The target is an SseB family protein from Nocardia, possibly a single domain of it.

Target sequence: MGDEDGVARFRSEVAAFYAGFGQSELLVSAFRDAVLFVPLTGDDRIFTSEVGGVHWICAFTSVEELAAYWQRRGAVTPPREYRYHTLRGDRLAEYAAGRAKPTGVMVDAVGTTPMAFPPAIQEDQKGTATVGVV

Starting nanobody, numbered sequentially along the chain: QVKLQESGGGLVQPGGSLRLSCASSVPISRILLIGWYRQAPGKQRELVAGITNFGLTNYADSVKGRFTISRDDAKNTVFLQMNSLTTEDTAVYYCNALLPTPRGLQDYWGQGTQVTVSS

The predicted pose of the binder on its target:
Amino acid sequence: MGDEDGVARFRSEVAAFYAGFGQSELLVSAFRDAVLFVPLTGDDRIFTSEVGGVHWICAFTSVEELAAYWQRRGAVTPPREYRYHTLRGDRLAEYAAGRAKPTGVMVDAVGTTPMAFPPAIQEDQKGTATVGVV
Amino acid sequence: QVKLQESGGGLVQPGGSLRLSCASSVPISRILLIGWYRQAPGKQRELVAGITNFGLTNYADSVKGRFTISRDDAKNTVFLQMNSLTTEDTAVYYCNALLPTPRGLQDYWGQGTQVTVSS
């Protein structure tokens, strides 16, 4: 994918963070603008994984990262065809915030530079929701 | 195997302050997300505050402005500063660490520390 696809800035901000020069505000902004690969379940719903009482949307900067994730979860040979959508990070954050259970976004979970965007934490159904940085 | 050890709980009057610590057996720079959870008697465990390895924080609305999560990478410790405590904050507080593994994500829990806010 080229730089105009929205992942190049995100990759640059992630690289800056791991090199010790990152700024969290720029990283969050780049995440929101990134176009990410989002795997689907067999019934074409967004795949999530529950860890620590939080549901995680597993998103990826490339098909290669997505394939690596499936391989490491116990699939020796990745599928010939991966079921996914491409979605912007701000759409993923909006989707996650709309879930009844705490839902965050994990990017490139088995890659060399994984990033967690934690869920918004809501107090109750009638209170003003504070959307987290995801 | 990651081990987490909470400390700093205790009995405090309403309006008081406590500082919780979560010490990690591994460098916290390798932990993607450290979260503080609490569980009051008869209630479900709820996420209270979290901090990522890049310093992004989030808070439940009920504690926002009163609680501050922070980290000290040199001490491998994450802190929760709790100010303006009320009886509604009474709970066992747990630390949780989320790490990548070869098979995906794995979390680890501490044993918990009791916080009691009472007159």

All structures here are computed, and every statement about binding is a prediction drawn from them rather than a measurement.

Predicted binding after D107N is sharply reduced. In the starting design, D107 of the binder's CDR3 lies against target V51 and hydrogen-bonds to the backbone of target G52. With asparagine, the complex cannot be modelled reliably. The two side chains are similar in shape, so the charge may matter: a carboxylate is a stronger hydrogen-bond acceptor than an amide. The starting design is kept.

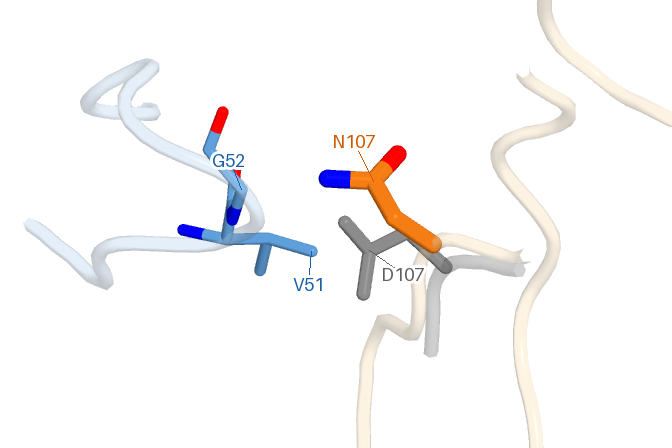
D107N beside target V51 and G52, with the old side chain in gray, the new one in orange and target residues in blue. Only one of the repeated predictions is pictured each time, with dashes for its possible hydrogen bonds; the text counts only contacts that most of the models share.

F54G pushes predicted binding far downward. The binder's F54, in CDR2, rests on a mostly nonpolar patch formed by target F17, S24, L27, M115 and F117, and the variant has no dependable bound position. Glycine removes the side chain and also frees the backbone, either of which could unsettle the loop. The substitution is dropped.

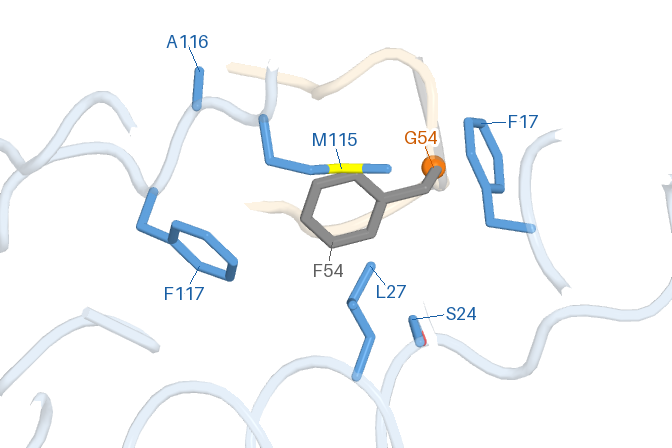
F54G, laid onto the earlier design's pose, with target F17, S24, L27, M115, A116 and F117.

With F54N+L98P, modelled binding drops steeply. Besides altering position 54, this variant replaces the CDR3 leucine that touches target V51 and W56, and again no trustworthy complex emerges. A polar amide may suit the patch around target F17 poorly, and proline may distort CDR3, but the two effects cannot be separated. Neither substitution is kept.

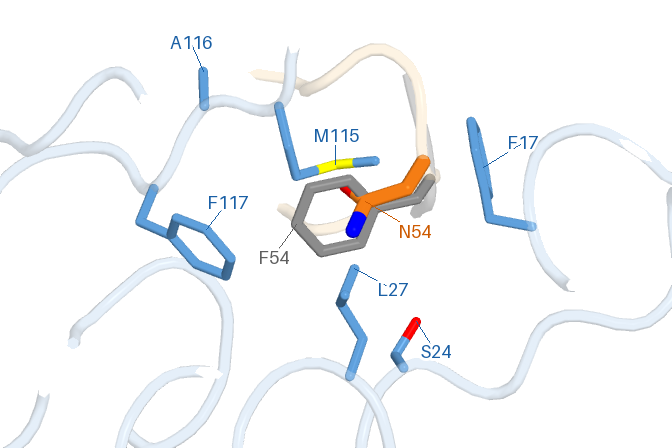
F54N with target F17, S24, L27, M115, A116 and F117.

Between the starting design and the T52N variant, the starting design is predicted to bind far better. The binder's T52 sits in CDR2 against target P118. The variant's placement is too uncertain to show what asparagine does there, though threonine's compact, branched shape may fit the spot better than a longer amide. T52 stays.

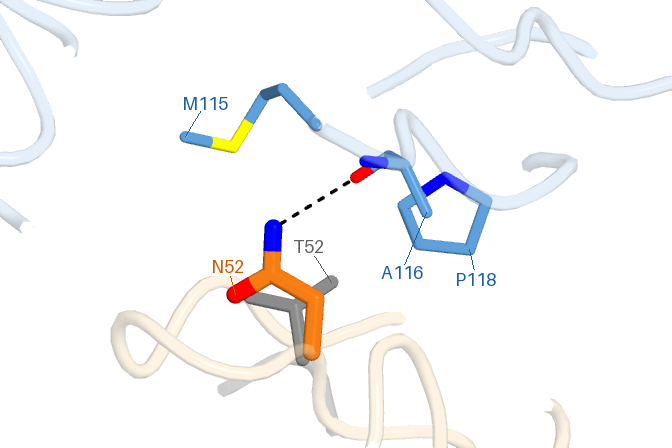
T52N with target M115, A116 and P118.

Predicted binding after N58S is improved. In CDR2, N58 touches target P118 and I121 and hydrogen-bonds to the backbone of P119. Serine keeps that bond while exchanging the other contacts for one with target V131. A shorter side chain making the same bond may let the binder settle more comfortably against this target loop. The variant becomes the best design so far.

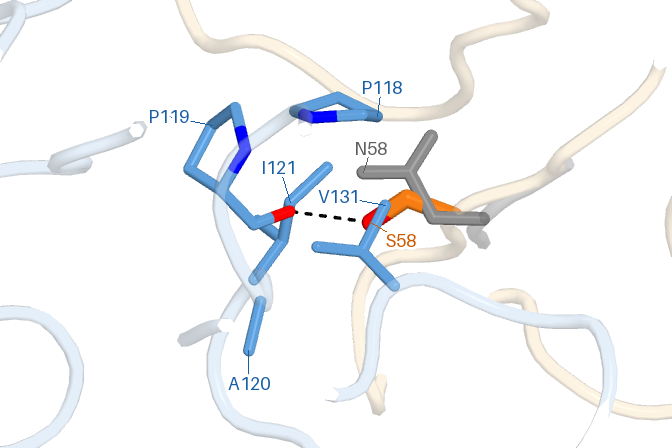
N58S with target P118, P119, A120, I121 and V131.

P100K moves predicted binding upward. The CDR3 proline touches only target P114, whereas lysine retains that contact, reaches V110 and hydrogen-bonds to the backbone of G111. Its long, flexible chain plausibly suits this loop by offering both nonpolar surface and a hydrogen-bond donor.

The rest of the interface shifts too. Binder L33, F54 and L56 gain target P119, A116 and F117 respectively, and binder D61 no longer sits near the like charge of target E123. Binder F54 loses target S24, and binder L105 loses target W56. The gain need not be purely local, and P100K is carried forward.

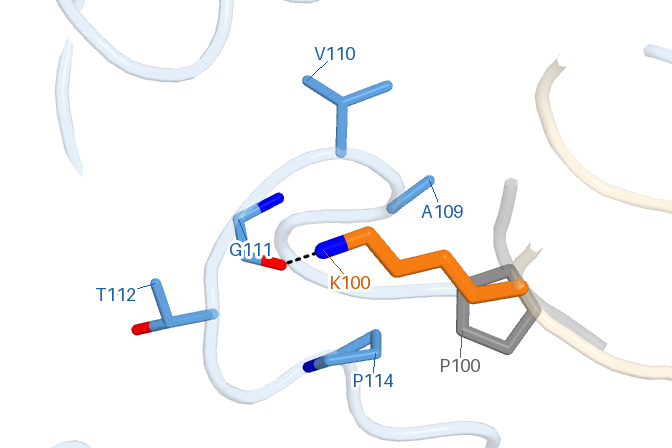
P100K with target A109, V110, G111, T112 and P114.

With L33F, modelled binding rises. The CDR1 leucine touches target W56 and P119, and phenylalanine covers both plus P118. Aromatic rings sit well against tryptophan and proline, which probably explains the better fit. Nearby, binder T52 gains target A116 and F117, and binder N53 forms a hydrogen bond to the backbone of target P114, although K100 loses its own contact with that proline. L33F joins the best design so far.

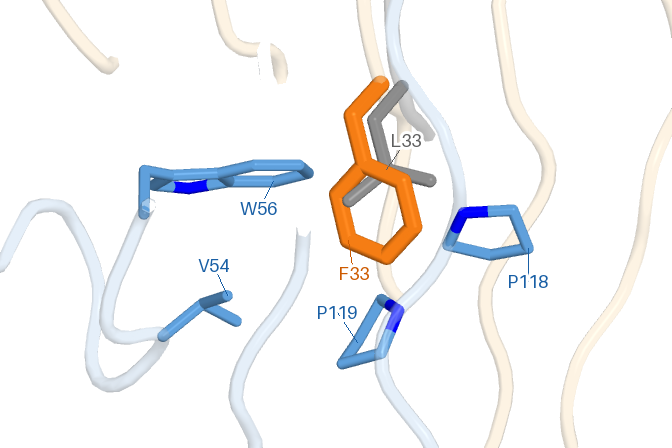
L33F with target V54, W56, P118 and P119.

Between the best design so far and its L98N variant, neither is clearly the better predicted binder. Leucine makes nonpolar contact with target V51 and W56, while asparagine stays against V51 and hydrogen-bonds to W56. Binder F33 also gains target V54, and binder L105 trades target A109 for V51. The new bond may roughly repay the lost nonpolar contact, so position 98 can evidently accept a polar residue. L98 is retained.

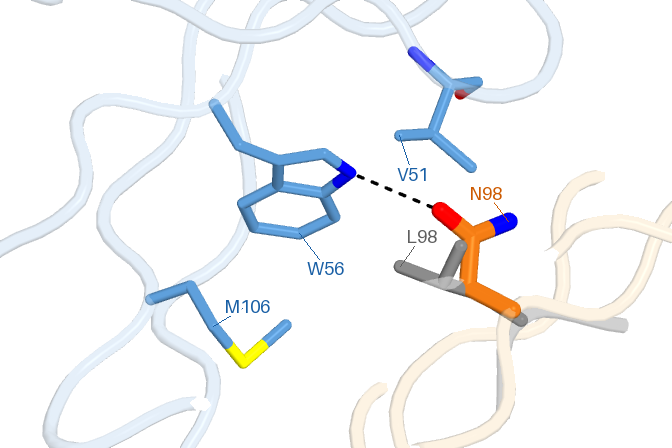
L98N with target V51, W56 and M106.

Predicted binding after L32F+L105S is reduced. In CDR1, phenylalanine touches the same target residues as leucine, M106 and P114. In CDR3, L105 lies against target M106 and A109, but serine makes no lasting contact. Binder N53 also loses its bond to the target P114 backbone, and binder L56 and S58 lose target V28 and I121 respectively. Stripping the nonpolar side chain from position 105 is a plausible cause, but the larger ring at 32 could also displace its neighbours. Both substitutions are discarded.

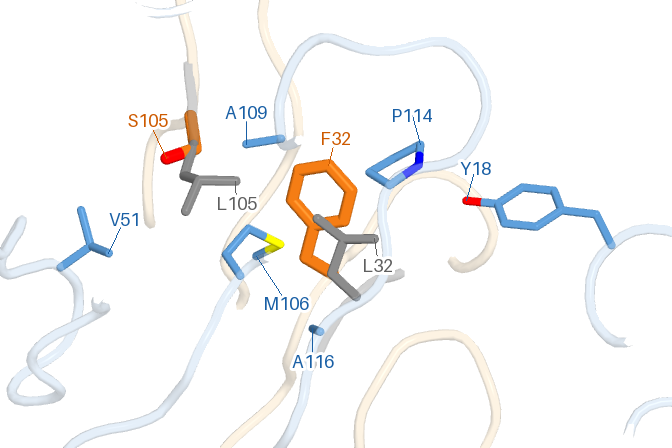
L32F+L105S with target Y18, V51, M106, A109, P114 and A116.

F54A+Q106G pushes predicted binding upward. Alanine keeps the contact with target F17 but gives up L27, M115 and F117, and binder N53 now touches M115. At position 106 in CDR3, glutamine and glycine alike only graze target V51. Binder E46 also ceases to lie near the like charge of target E123.

These contacts do not readily explain the gain, and neither substitution can be credited alone. The ring at 54 is evidently dispensable in this setting. Glycine may have fared badly there because of its flexibility, or because the earlier design depended more on the ring. Both substitutions are carried forward.

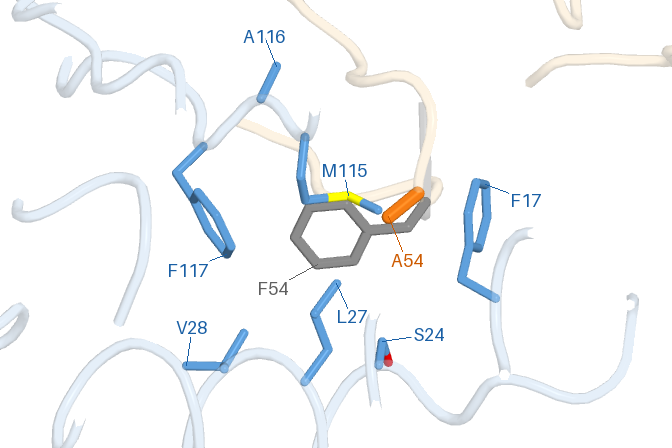
F54A with target F17, S24, L27, V28, M115, A116 and F117.

With T52I+L56F, modelled binding falls a long way. In CDR2, threonine touches target A116, F117 and P118, and isoleucine loses F117. At position 56, phenylalanine keeps target V28 and P118 but also loses F117, reaching instead toward the helical S24 and L27. Binder F33 loses target P118 and binder N53 loses target M115, while framework L47 gains target P102. The added bulk may lever CDR2 away from the target strand that carries M115 and F117. The pair is not kept.

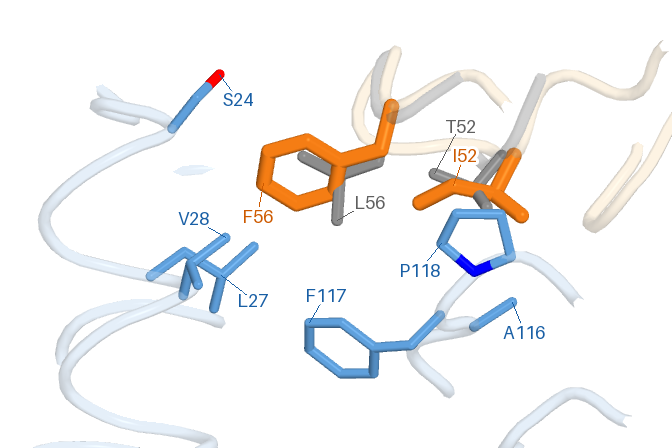
T52I+L56F with target S24, L27, V28, A116, F117 and P118.

Between the best design so far and the variant with T52I alone, the former is predicted to bind better. Isoleucine here keeps threonine's contacts with target A116, F117 and P118. However, binder F33 again loses target P118, and binder E46 comes close to the like charge of target E123, while L47 again gains target P102. Since both asparagine and isoleucine do worse, this site seems to favor threonine's small size, perhaps with its hydroxyl. The milder loss also suggests that L56F adds harm of its own in the preceding pair. T52 remains.

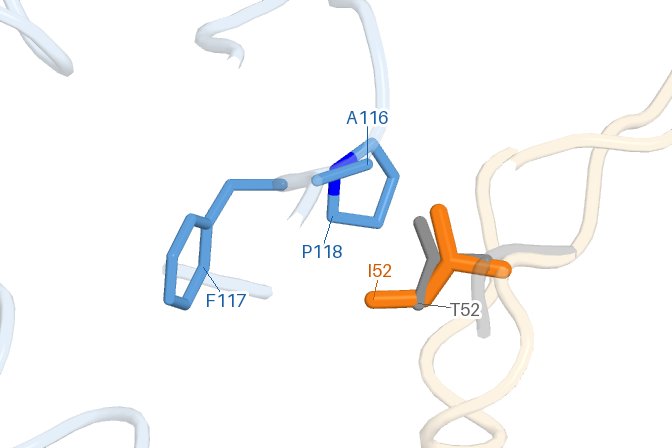
T52I with target A116, F117 and P118.

Predicted binding after T57R+Y59F is essentially unchanged. These CDR2 positions lie at the margin of the interface. T57 only brushes target P118 and G132, and arginine adds a light touch on V131. Y59 skims target I121, and phenylalanine also skims T130. Elsewhere, binder L47 gains target P102, N53 loses target M115, D61 loses a backbone hydrogen bond with target E123, and E46 approaches that same glutamate. These shifts have little net effect, and neither substitution is adopted.

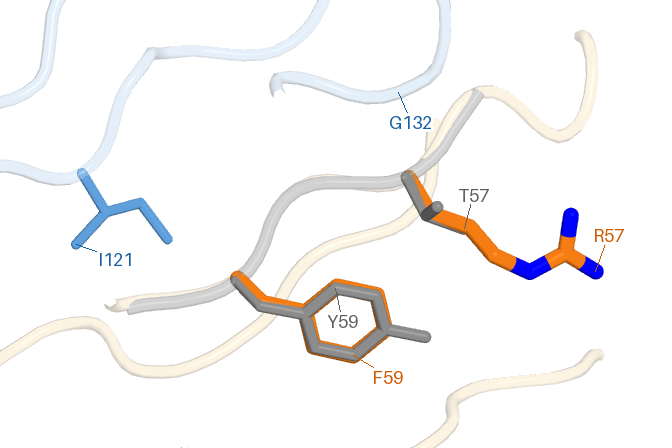
T57R+Y59F with target I121 and G132.

K100L moves predicted binding neither up nor down to any clear degree. Leucine keeps the contact with target V110, gives up lysine's hydrogen bond to the G111 backbone and touches target R72, while binder L105 loses target A109. Neither the positive charge nor that bond appears essential. What lysine and leucine share, and proline lacks, is reach to V110 and a less constrained backbone, which may account for the earlier gain. K100 stays.

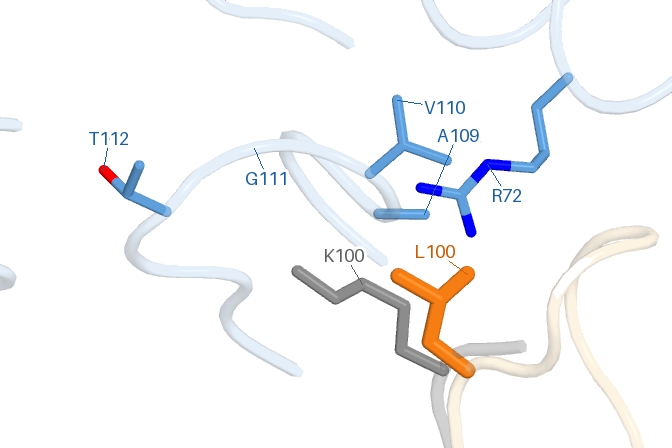
K100L with target R72, A109, V110, G111 and T112.

With T57F, modelled binding holds about steady. Threonine makes glancing contact with target P118 and G132, and phenylalanine does the same with P118 and V131. Binder N53 loses target M115, and binder E46 nears target E123. As with arginine, a larger side chain seems to find little to grip here, so T57 is kept.

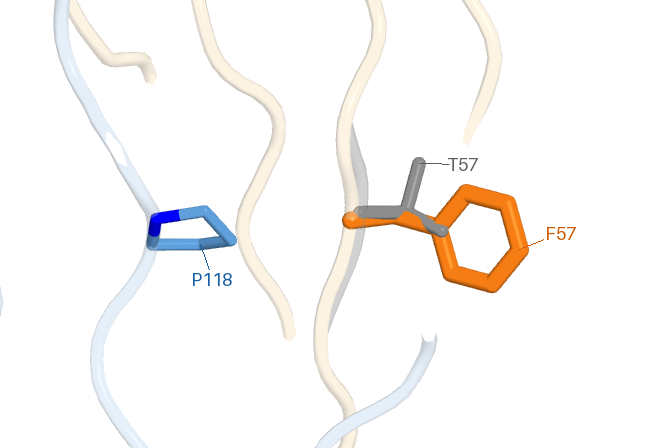
T57F with target P118.

The best design overall is the one reached with F54A+Q106G, and it carries L33F+F54A+N58S+P100K+Q106G. It is predicted to bind far better than the starting nanobody, and its interface is modelled with confidence.

Final sequence: QVKLQESGGGLVQPGGSLRLSCASSVPISRILFIGWYRQAPGKQRELVAGITNAGLTSYADSVKGRFTISRDDAKNTVFLQMNSLTTEDTAVYYCNALLKTPRGLGDYWGQGTQVTVSS

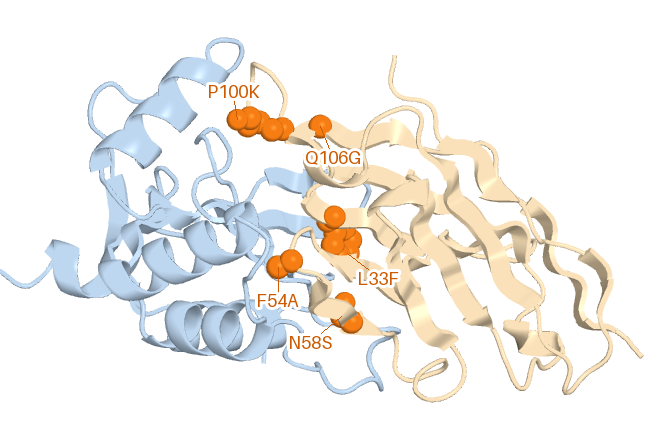
The whole final complex, with the target in pale blue, the binder in pale orange and side chains that differ from the start as orange spheres.

The predictions favor a binder that fits closely along target P114 to I121, combining nonpolar contact with hydrogen bonds to the target backbone. On the binder, this means an aromatic residue at 33 against target W56, P118 and P119, threonine at 52, leucine at 56, and a small serine at 58 bonding to the P119 backbone. Binder N53, never varied, bonds to target Y18 and the backbones of P114 and A116. Alanine serves at 54 beside target F17, at least together with glycine at 106.

In CDR3, the predictions favor aspartate at 107 by the target G52 backbone and a side chain at 100, lysine or leucine, that reaches target V110. Position 98 accepts leucine or asparagine, and the marginal positions 57 and 59 tolerate the changes tried without benefit. Leucines at 32 and 105, both against target M106, are best retained, although they were only changed together. The changes to avoid are an amide at 107, glycine at 54, the combination F54N+L98P, larger residues at 52 and, probably, an aromatic ring at 56.